# Computed side-chain swaps in a helical minibinder against a Micromonosporaceae carrier domain

This site poses a mixed chemical problem. The target is a carrier domain-containing protein from Micromonosporaceae, and the surface in question sets greasy side chains among many acidic ones. A binder has to cover the apolar patches while offering positive charge to the carboxylates around them. Binding effects are predicted by scoring interfaces that a model generated, so neither the structures nor the outcomes here are measured.

Target sequence: MTDVFHRVRRVIATVAKIPEADIKPENPVTGLANVDSIVLLEVVARTELELGIEIDEEALFGIATVGEFVTACEQQLAEDEKGDNDGTTTQAAPDRAAGDVLRA

Starting binder sequence: SNNEKIKELLLEILEILRELKDKGDKEEFIEQVEEDVKEIIELLEELEEDDEKSKKRIIFLIVRLIVRLLEVFRDDEQIERIVPIIYEIIKELQ

On the target, Ile38, Leu41, Val44, Ala45, Leu49, Leu60 and Phe61 supply the apolar surface. Glu42, Glu48, Glu54, Glu57 and Glu58 supply negative charge, and Arg46 is a lone positive group. The 94-residue binder meets them mainly through its third helix. Each mutant below is compared with the baseline, meaning the best-ranked design up to that point.

## I59F

Ile59 lies on binder helix 3, where it rests against target Leu41. The swap replaces it with a larger, aromatic phenylalanine.

In the I59F variant, the interaction with the target is predicted to be weakened. The model does not settle on a reliable placement for Phe59, so its contacts cannot be read. The extra bulk may be hard to seat here. The starting binder remains the baseline.

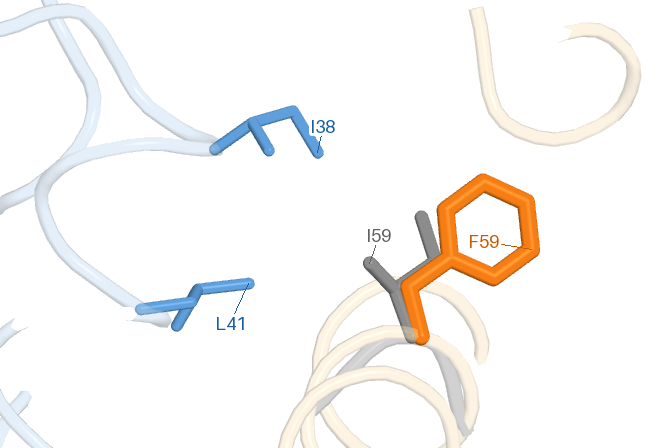
Close-up of I59F laid onto the earlier design's pose, with the old side chain in gray, the new one in orange, and target Ile38 and Leu41 in blue. Only one of the repeated predictions is pictured each time, with dashes for its possible hydrogen bonds; the discussion ignores those that don't recur across predictions.

## Q32R + I59A

This mutant returns to Ile59 and its contact with target Leu41, this time cutting the side chain down to alanine. It also changes Gln32, a helix 2 residue with no lasting target contact, to arginine.

When introduced into this binder, Q32R + I59A is predicted to improve binding to the target. The contacts do not explain why: Arg32 finds no stable partner, Ala59 only grazes Leu41, and binder Arg64 loses its salt bridge with target Glu54. The two swaps are not separated, so neither can be credited. Both are carried into the new baseline.

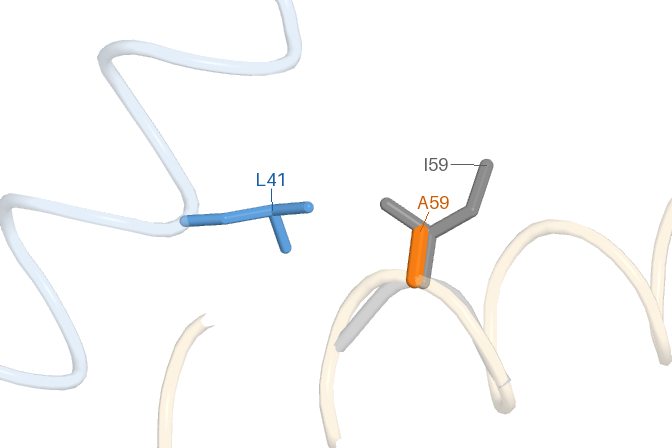
Close-up of I59A, with the old binder laid onto the new pose and target Leu41 drawn.

## F60I

Phe60, on helix 3, covers target Leu41, Val44, Leu60 and the side chain of Glu57. The swap trades its aromatic ring for a smaller, branched aliphatic group.

Relative to the baseline, F60I probably binds worse, according to the prediction. Ile60 keeps Glu57 and Leu60 but loses Leu41 and Val44, and the binder shifts. Arg64 gains salt bridges with Glu54 and Glu57, and Lys56 reaches Phe61, while Arg68 loses Glu54 and two helix 4 contacts with the target's C-terminal region disappear. The smaller side chain probably covers too little of the apolar patch. The baseline keeps Phe60.

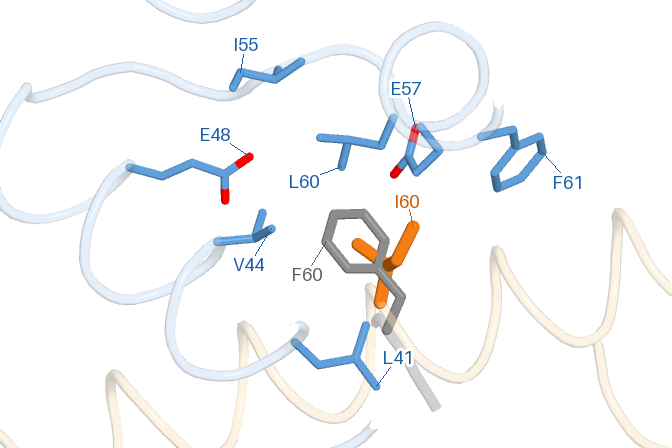
Close-up of F60I, with target Leu41, Val44, Glu48, Ile55, Glu57, Leu60 and Phe61 drawn.

## Y87F + Q94D

Tyr87, on helix 4, lies against Val101 and Ala104 near the target's C-terminus. Gln94, in the binder's terminal loop, makes only slight contact with target Ile38. One swap removes a hydroxyl group; the other introduces a negative charge.

In the Y87F + Q94D variant, the interaction with the target is predicted to be greatly weakened. Phe87 has no lasting target contact, while Asp94 touches Ile38 as lightly as Gln94 did. An added negative charge may be unwelcome near so acidic a surface, but the pair leaves the cause unresolved. Neither swap is kept.

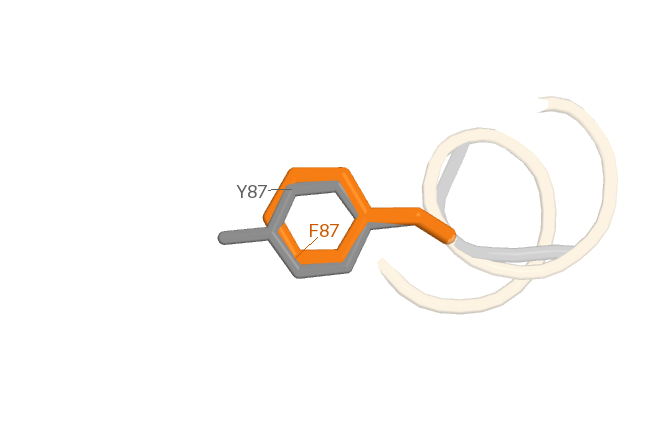
Close-up of Y87F, with the old binder laid onto the new pose and no target residue close enough to be drawn.

## R57Y + V63F

Both positions are on helix 3. Binder Arg57 lies along target Glu57 and forms a salt bridge with it, and Val63 fits against Leu41 and Glu42. The swaps put an aromatic side chain at each position.

When introduced into this binder, R57Y + V63F is predicted to impair binding to the target severely. Neither new side chain has a dependable modelled position. Tyrosine cannot replace arginine's positive charge opposite Glu57, and Phe63 is much bulkier than valine; either change could contribute. The baseline is unchanged.

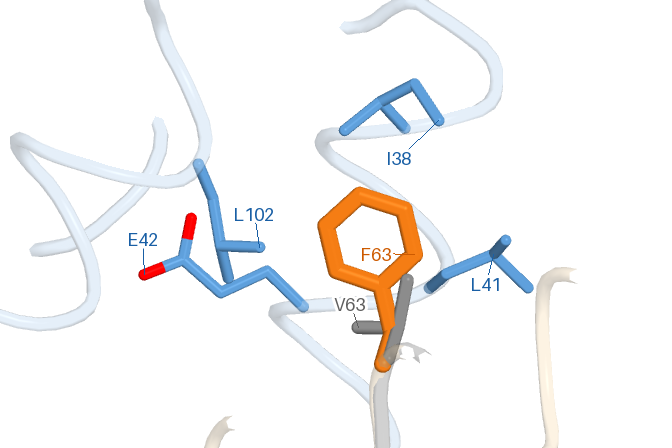
Close-up of V63F laid onto the earlier design's pose, with target Ile38, Leu41, Glu42 and Leu102 drawn.

## K53R + V63I

Lys53, on helix 3, has no lasting target contact in the baseline, although in the starting model it paired with Glu58. Val63 again fits against Leu41 and Glu42. The swaps exchange one basic residue for another and lengthen an aliphatic side chain slightly.

Relative to the baseline, K53R + V63I probably binds better, by prediction. Arg53 forms a salt bridge with Glu58 and lies against Phe61, while Ile63 retains both of valine's contacts. Lys56 now meets Phe61, and Phe60 adds Ala45. Arginine's charge suits Glu58, but the gain cannot be assigned to one swap. Both move into the baseline.

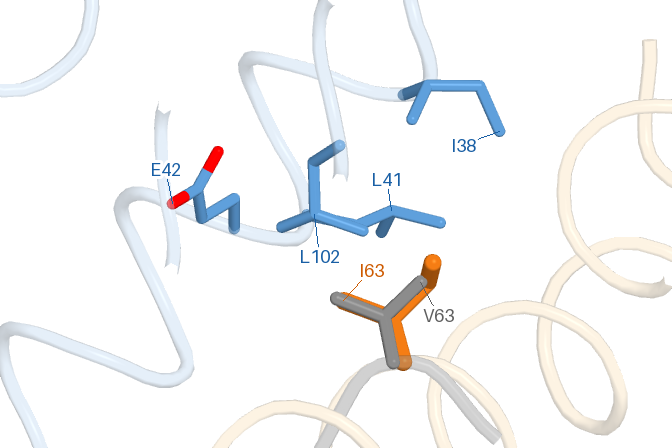
Close-up of V63I, with target Ile38, Leu41, Glu42 and Leu102 drawn.

## R74H

Arg74, in a loop after helix 3, forms a salt bridge with target Asp95. The swap puts histidine there.

In the R74H variant, the interaction with the target is predicted to be much weaker. His74 makes no lasting contact, and Leu70, Tyr87 and Ile90 lose their contacts with Ala98, Ala104 and Leu102. Histidine is mostly uncharged at neutral pH, so it is probably a poorer partner for Asp95. Arg74 stays.

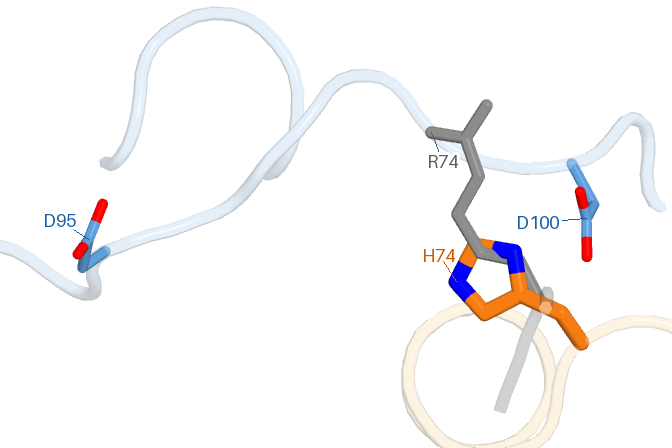
Close-up of R74H, with target Asp95 and Asp100 drawn.

## F60M + I63A

Phe60 now covers Leu41, Val44, Ala45, Glu57 and Leu60, while Ile63 lies against Leu41 and Glu42. This mutant makes the first side chain flexible and unbranched and the second much smaller.

When introduced into this binder, F60M + I63A is predicted to impair binding to the target. Met60 retains everything except Leu60, and Ala63 retains only Leu41. The pose shifts: Arg64 gains salt bridges with Glu54 and Glu57, but Arg57 loses its own with Glu57. Reduced apolar cover is a plausible cause, though the two swaps cannot be told apart. The baseline keeps Phe60 and Ile63.

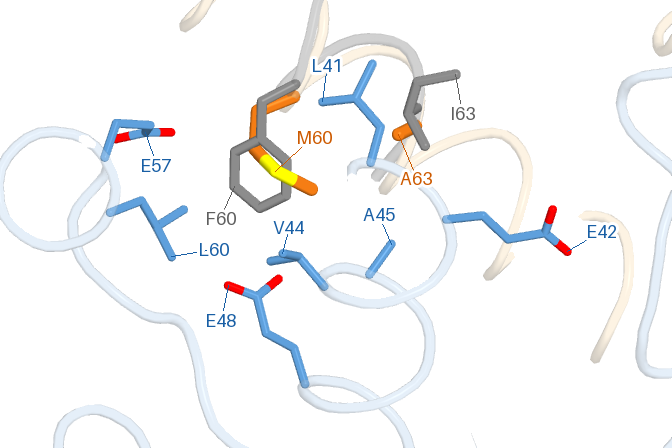
Close-up of F60M and I63A, with target Leu41, Glu42, Val44, Ala45, Glu48, Glu57 and Leu60 drawn.

## R64M + V83I

Arg64, on helix 3, forms a salt bridge with Glu48, and its side chain hydrogen-bonds to the backbone of target Ile55. Val83, on helix 4, sits against Val101. The swaps replace arginine with uncharged methionine and valine with slightly larger isoleucine.

Relative to the baseline, R64M + V83I probably binds far worse, as predicted by the model. Neither replacement can be placed reliably. Methionine cannot form the salt bridge with Glu48, a likely cost, although V83I may also contribute. Neither swap is retained.

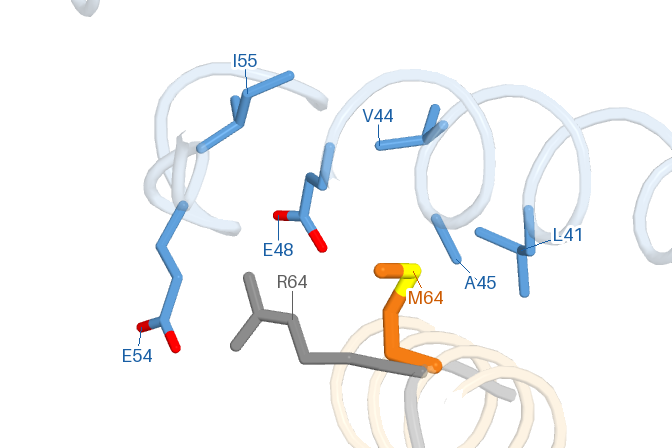
Close-up of R64M laid onto the earlier design's pose, with target Leu41, Val44, Ala45, Glu48, Glu54 and Ile55 drawn.

## R57E + F60A

This mutant reverses the charge of binder Arg57, the partner of target Glu57, and strips Phe60 of its ring and all five of its contacts.

In the R57E + F60A variant, the interaction with the target is predicted to be weakened. The binder adopts a different pose, in which its new Glu57 has no lasting contact and Ala60 meets only Phe61. Placing an acid near target Glu57 invites repulsion, and alanine offers little apolar surface; the pair does not show which matters more. The baseline stands.

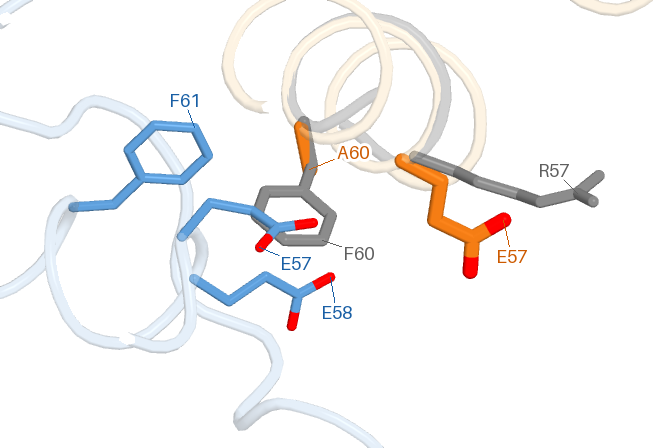
Close-up of F60A and R57E, with the old binder laid onto the new pose and target Glu57, Glu58 and Phe61 drawn.

## L61R

Leu61, on helix 3, makes only marginal contact with target Glu57. The swap introduces a long, positively charged side chain.

When introduced into this binder, L61R is predicted to impair binding to the target. Yet Arg61 lies along Glu57 and forms a salt bridge with it, and Arg57 gains one with Glu58. Ile90 trades Leu102 for Ile38, while Leu70 and Tyr87 lose Ala98 and Ala104. These contacts do not clearly explain the result. Leu61 is kept.

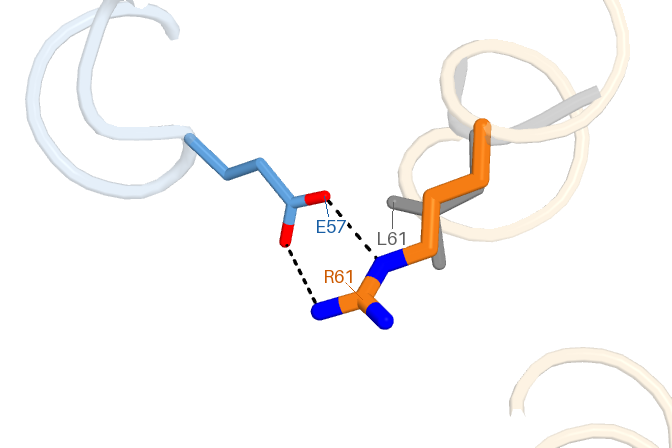
Close-up of L61R, with target Glu57 drawn.

## V67I

Val67, on helix 3, nestles against Ala45, Arg46 and Leu49. The swap makes this aliphatic side chain slightly larger.

Relative to the baseline, V67I probably binds far worse, the prediction suggests. Ile67 has the same three neighbors, but Ile63 loses Glu42, and Leu70 and Ile90 lose Ala98 and Leu102. The added bulk may crowd a close fit. Val67 remains.

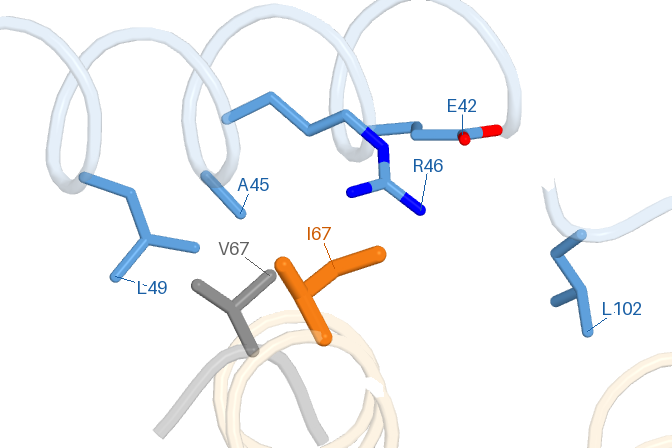
Close-up of V67I, with target Glu42, Ala45, Arg46, Leu49 and Leu102 drawn.

## K56I

Lys56, on helix 3, lies against target Phe61. The swap removes its charge and leaves a purely apolar side chain.

In the K56I variant, the interaction with the target is predicted to be strengthened. Ile56 still meets Phe61, and Ile63 now reaches Ile38, even though Leu70, Tyr87 and Ile90 lose Ala98, Ala104 and Leu102. An apolar side chain probably suits the Phe61 ring better. K56I joins the baseline.

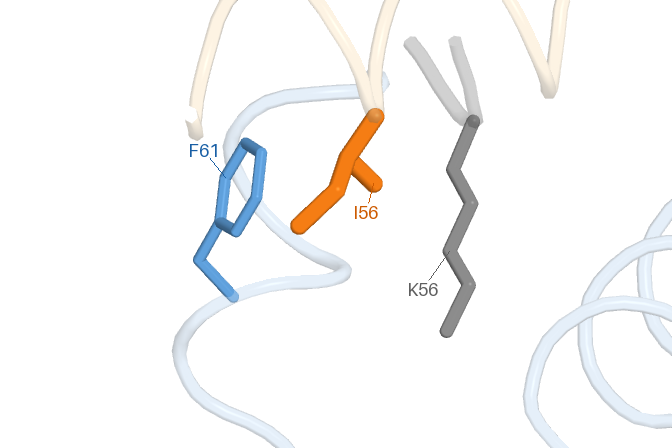
Close-up of K56I, with target Phe61 drawn.

## A59L

Ala59 only brushes target Leu41. The swap restores a large aliphatic side chain on this part of helix 3.

When introduced into this binder, A59L is predicted to have almost no effect on binding to the target. Leu59 does settle against Leu41, and Arg32 gains a salt bridge with Glu54, but neither addition brings a clear predicted benefit. The baseline keeps Ala59.

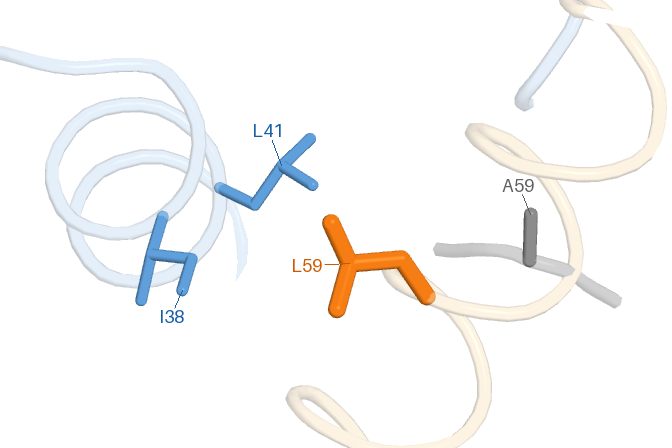
Close-up of A59L, with target Ile38 and Leu41 drawn.

## E15V

Glu15, on helix 1, has no lasting target contact. The swap replaces its charge with a small apolar side chain.

Relative to the baseline, E15V probably binds about the same, by prediction. Val15 does not engage the target either, which fits a position outside the interface. Glu15 is retained.

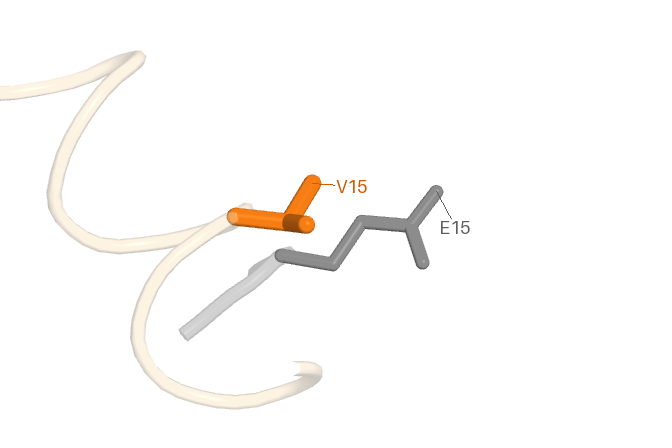
Close-up of E15V, with no target residue close enough to be drawn.

## E71R

Glu71, near the end of helix 3, lies against target Leu49; in the starting model it also paired with Arg46. The swap reverses its charge.

In the E71R variant, the interaction with the target is predicted to be weakened. Arg71 still covers Leu49, but the pose shifts. Repulsion from nearby Arg46 is a possible reason. The baseline keeps Glu71.

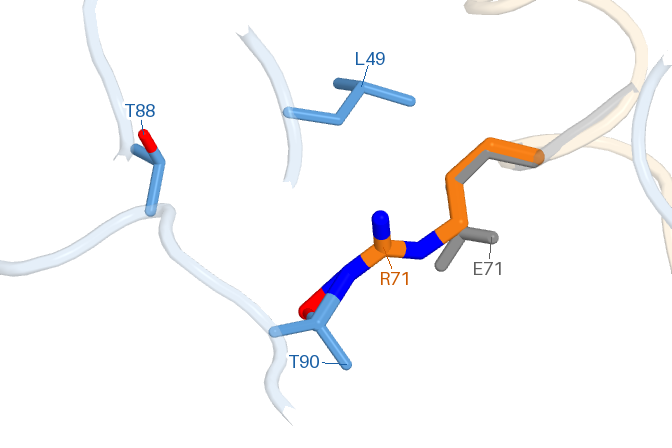
Close-up of E71R, with the old binder laid onto the new pose and target Leu49, Thr88 and Thr90 drawn.

## The resulting design

The best design overall is the K56I mutant, which carries Q32R, K53R, K56I, I59A and V63I together. It is predicted to bind far better than the starting binder.

Final binder sequence: SNNEKIKELLLEILEILRELKDKGDKEEFIERVEEDVKEIIELLEELEEDDERSKIRIAFLIIRLIVRLLEVFRDDEQIERIVPIIYEIIKELQ

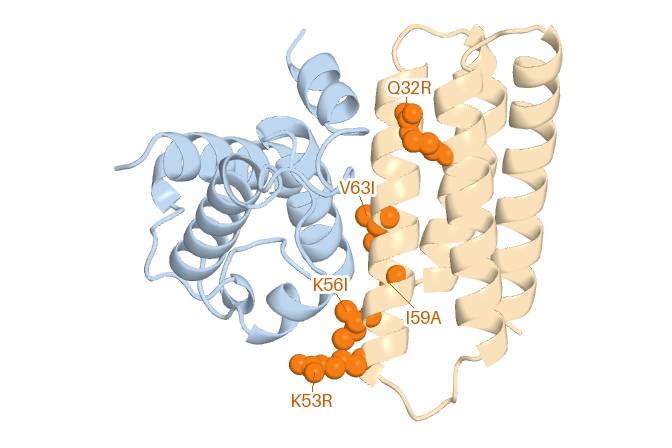
The whole final complex, with the target in pale blue, the binder in pale orange, and the side chains that differ from the start as orange spheres.

## What this target wants from a binder

The predictions favor a third helix that alternates apolar cover with well-placed positive charge. Phe60 is its broad apolar anchor, spanning Leu41, Val44, Ala45, Glu57 and Leu60. Isoleucine alone is predicted to be worse there, and the mutants containing methionine or alanine also rank lower, though each carries a second swap. Position 56 favors apolar isoleucine against Phe61. Position 63 suits a mid-sized aliphatic, with less certainty because every change there came paired. Position 67 favors valine over even slightly larger isoleucine. Position 59 accepts alanine or leucine in the later designs, while phenylalanine ranks worse in the starting one.

Among the charged positions, Arg53 faces Glu58, Arg64 faces Glu48 and the Ile55 backbone, and Arg68 faces Glu54. Arginine also looks preferable at 57, beside target Glu57, and at 74, where histidine is predicted to be much worse. Position 71 favors glutamate near Arg46. The evidence at 53, 57 and 64 comes from paired swaps, so it supports these choices without proving them.

The predictions advise against shrinking Phe60, enlarging Val67, or removing positive charge opposite the target's glutamates. They also caution against counting contacts alone: L61R gains salt bridges yet ranks worse, while K56I loses several peripheral contacts and ranks better.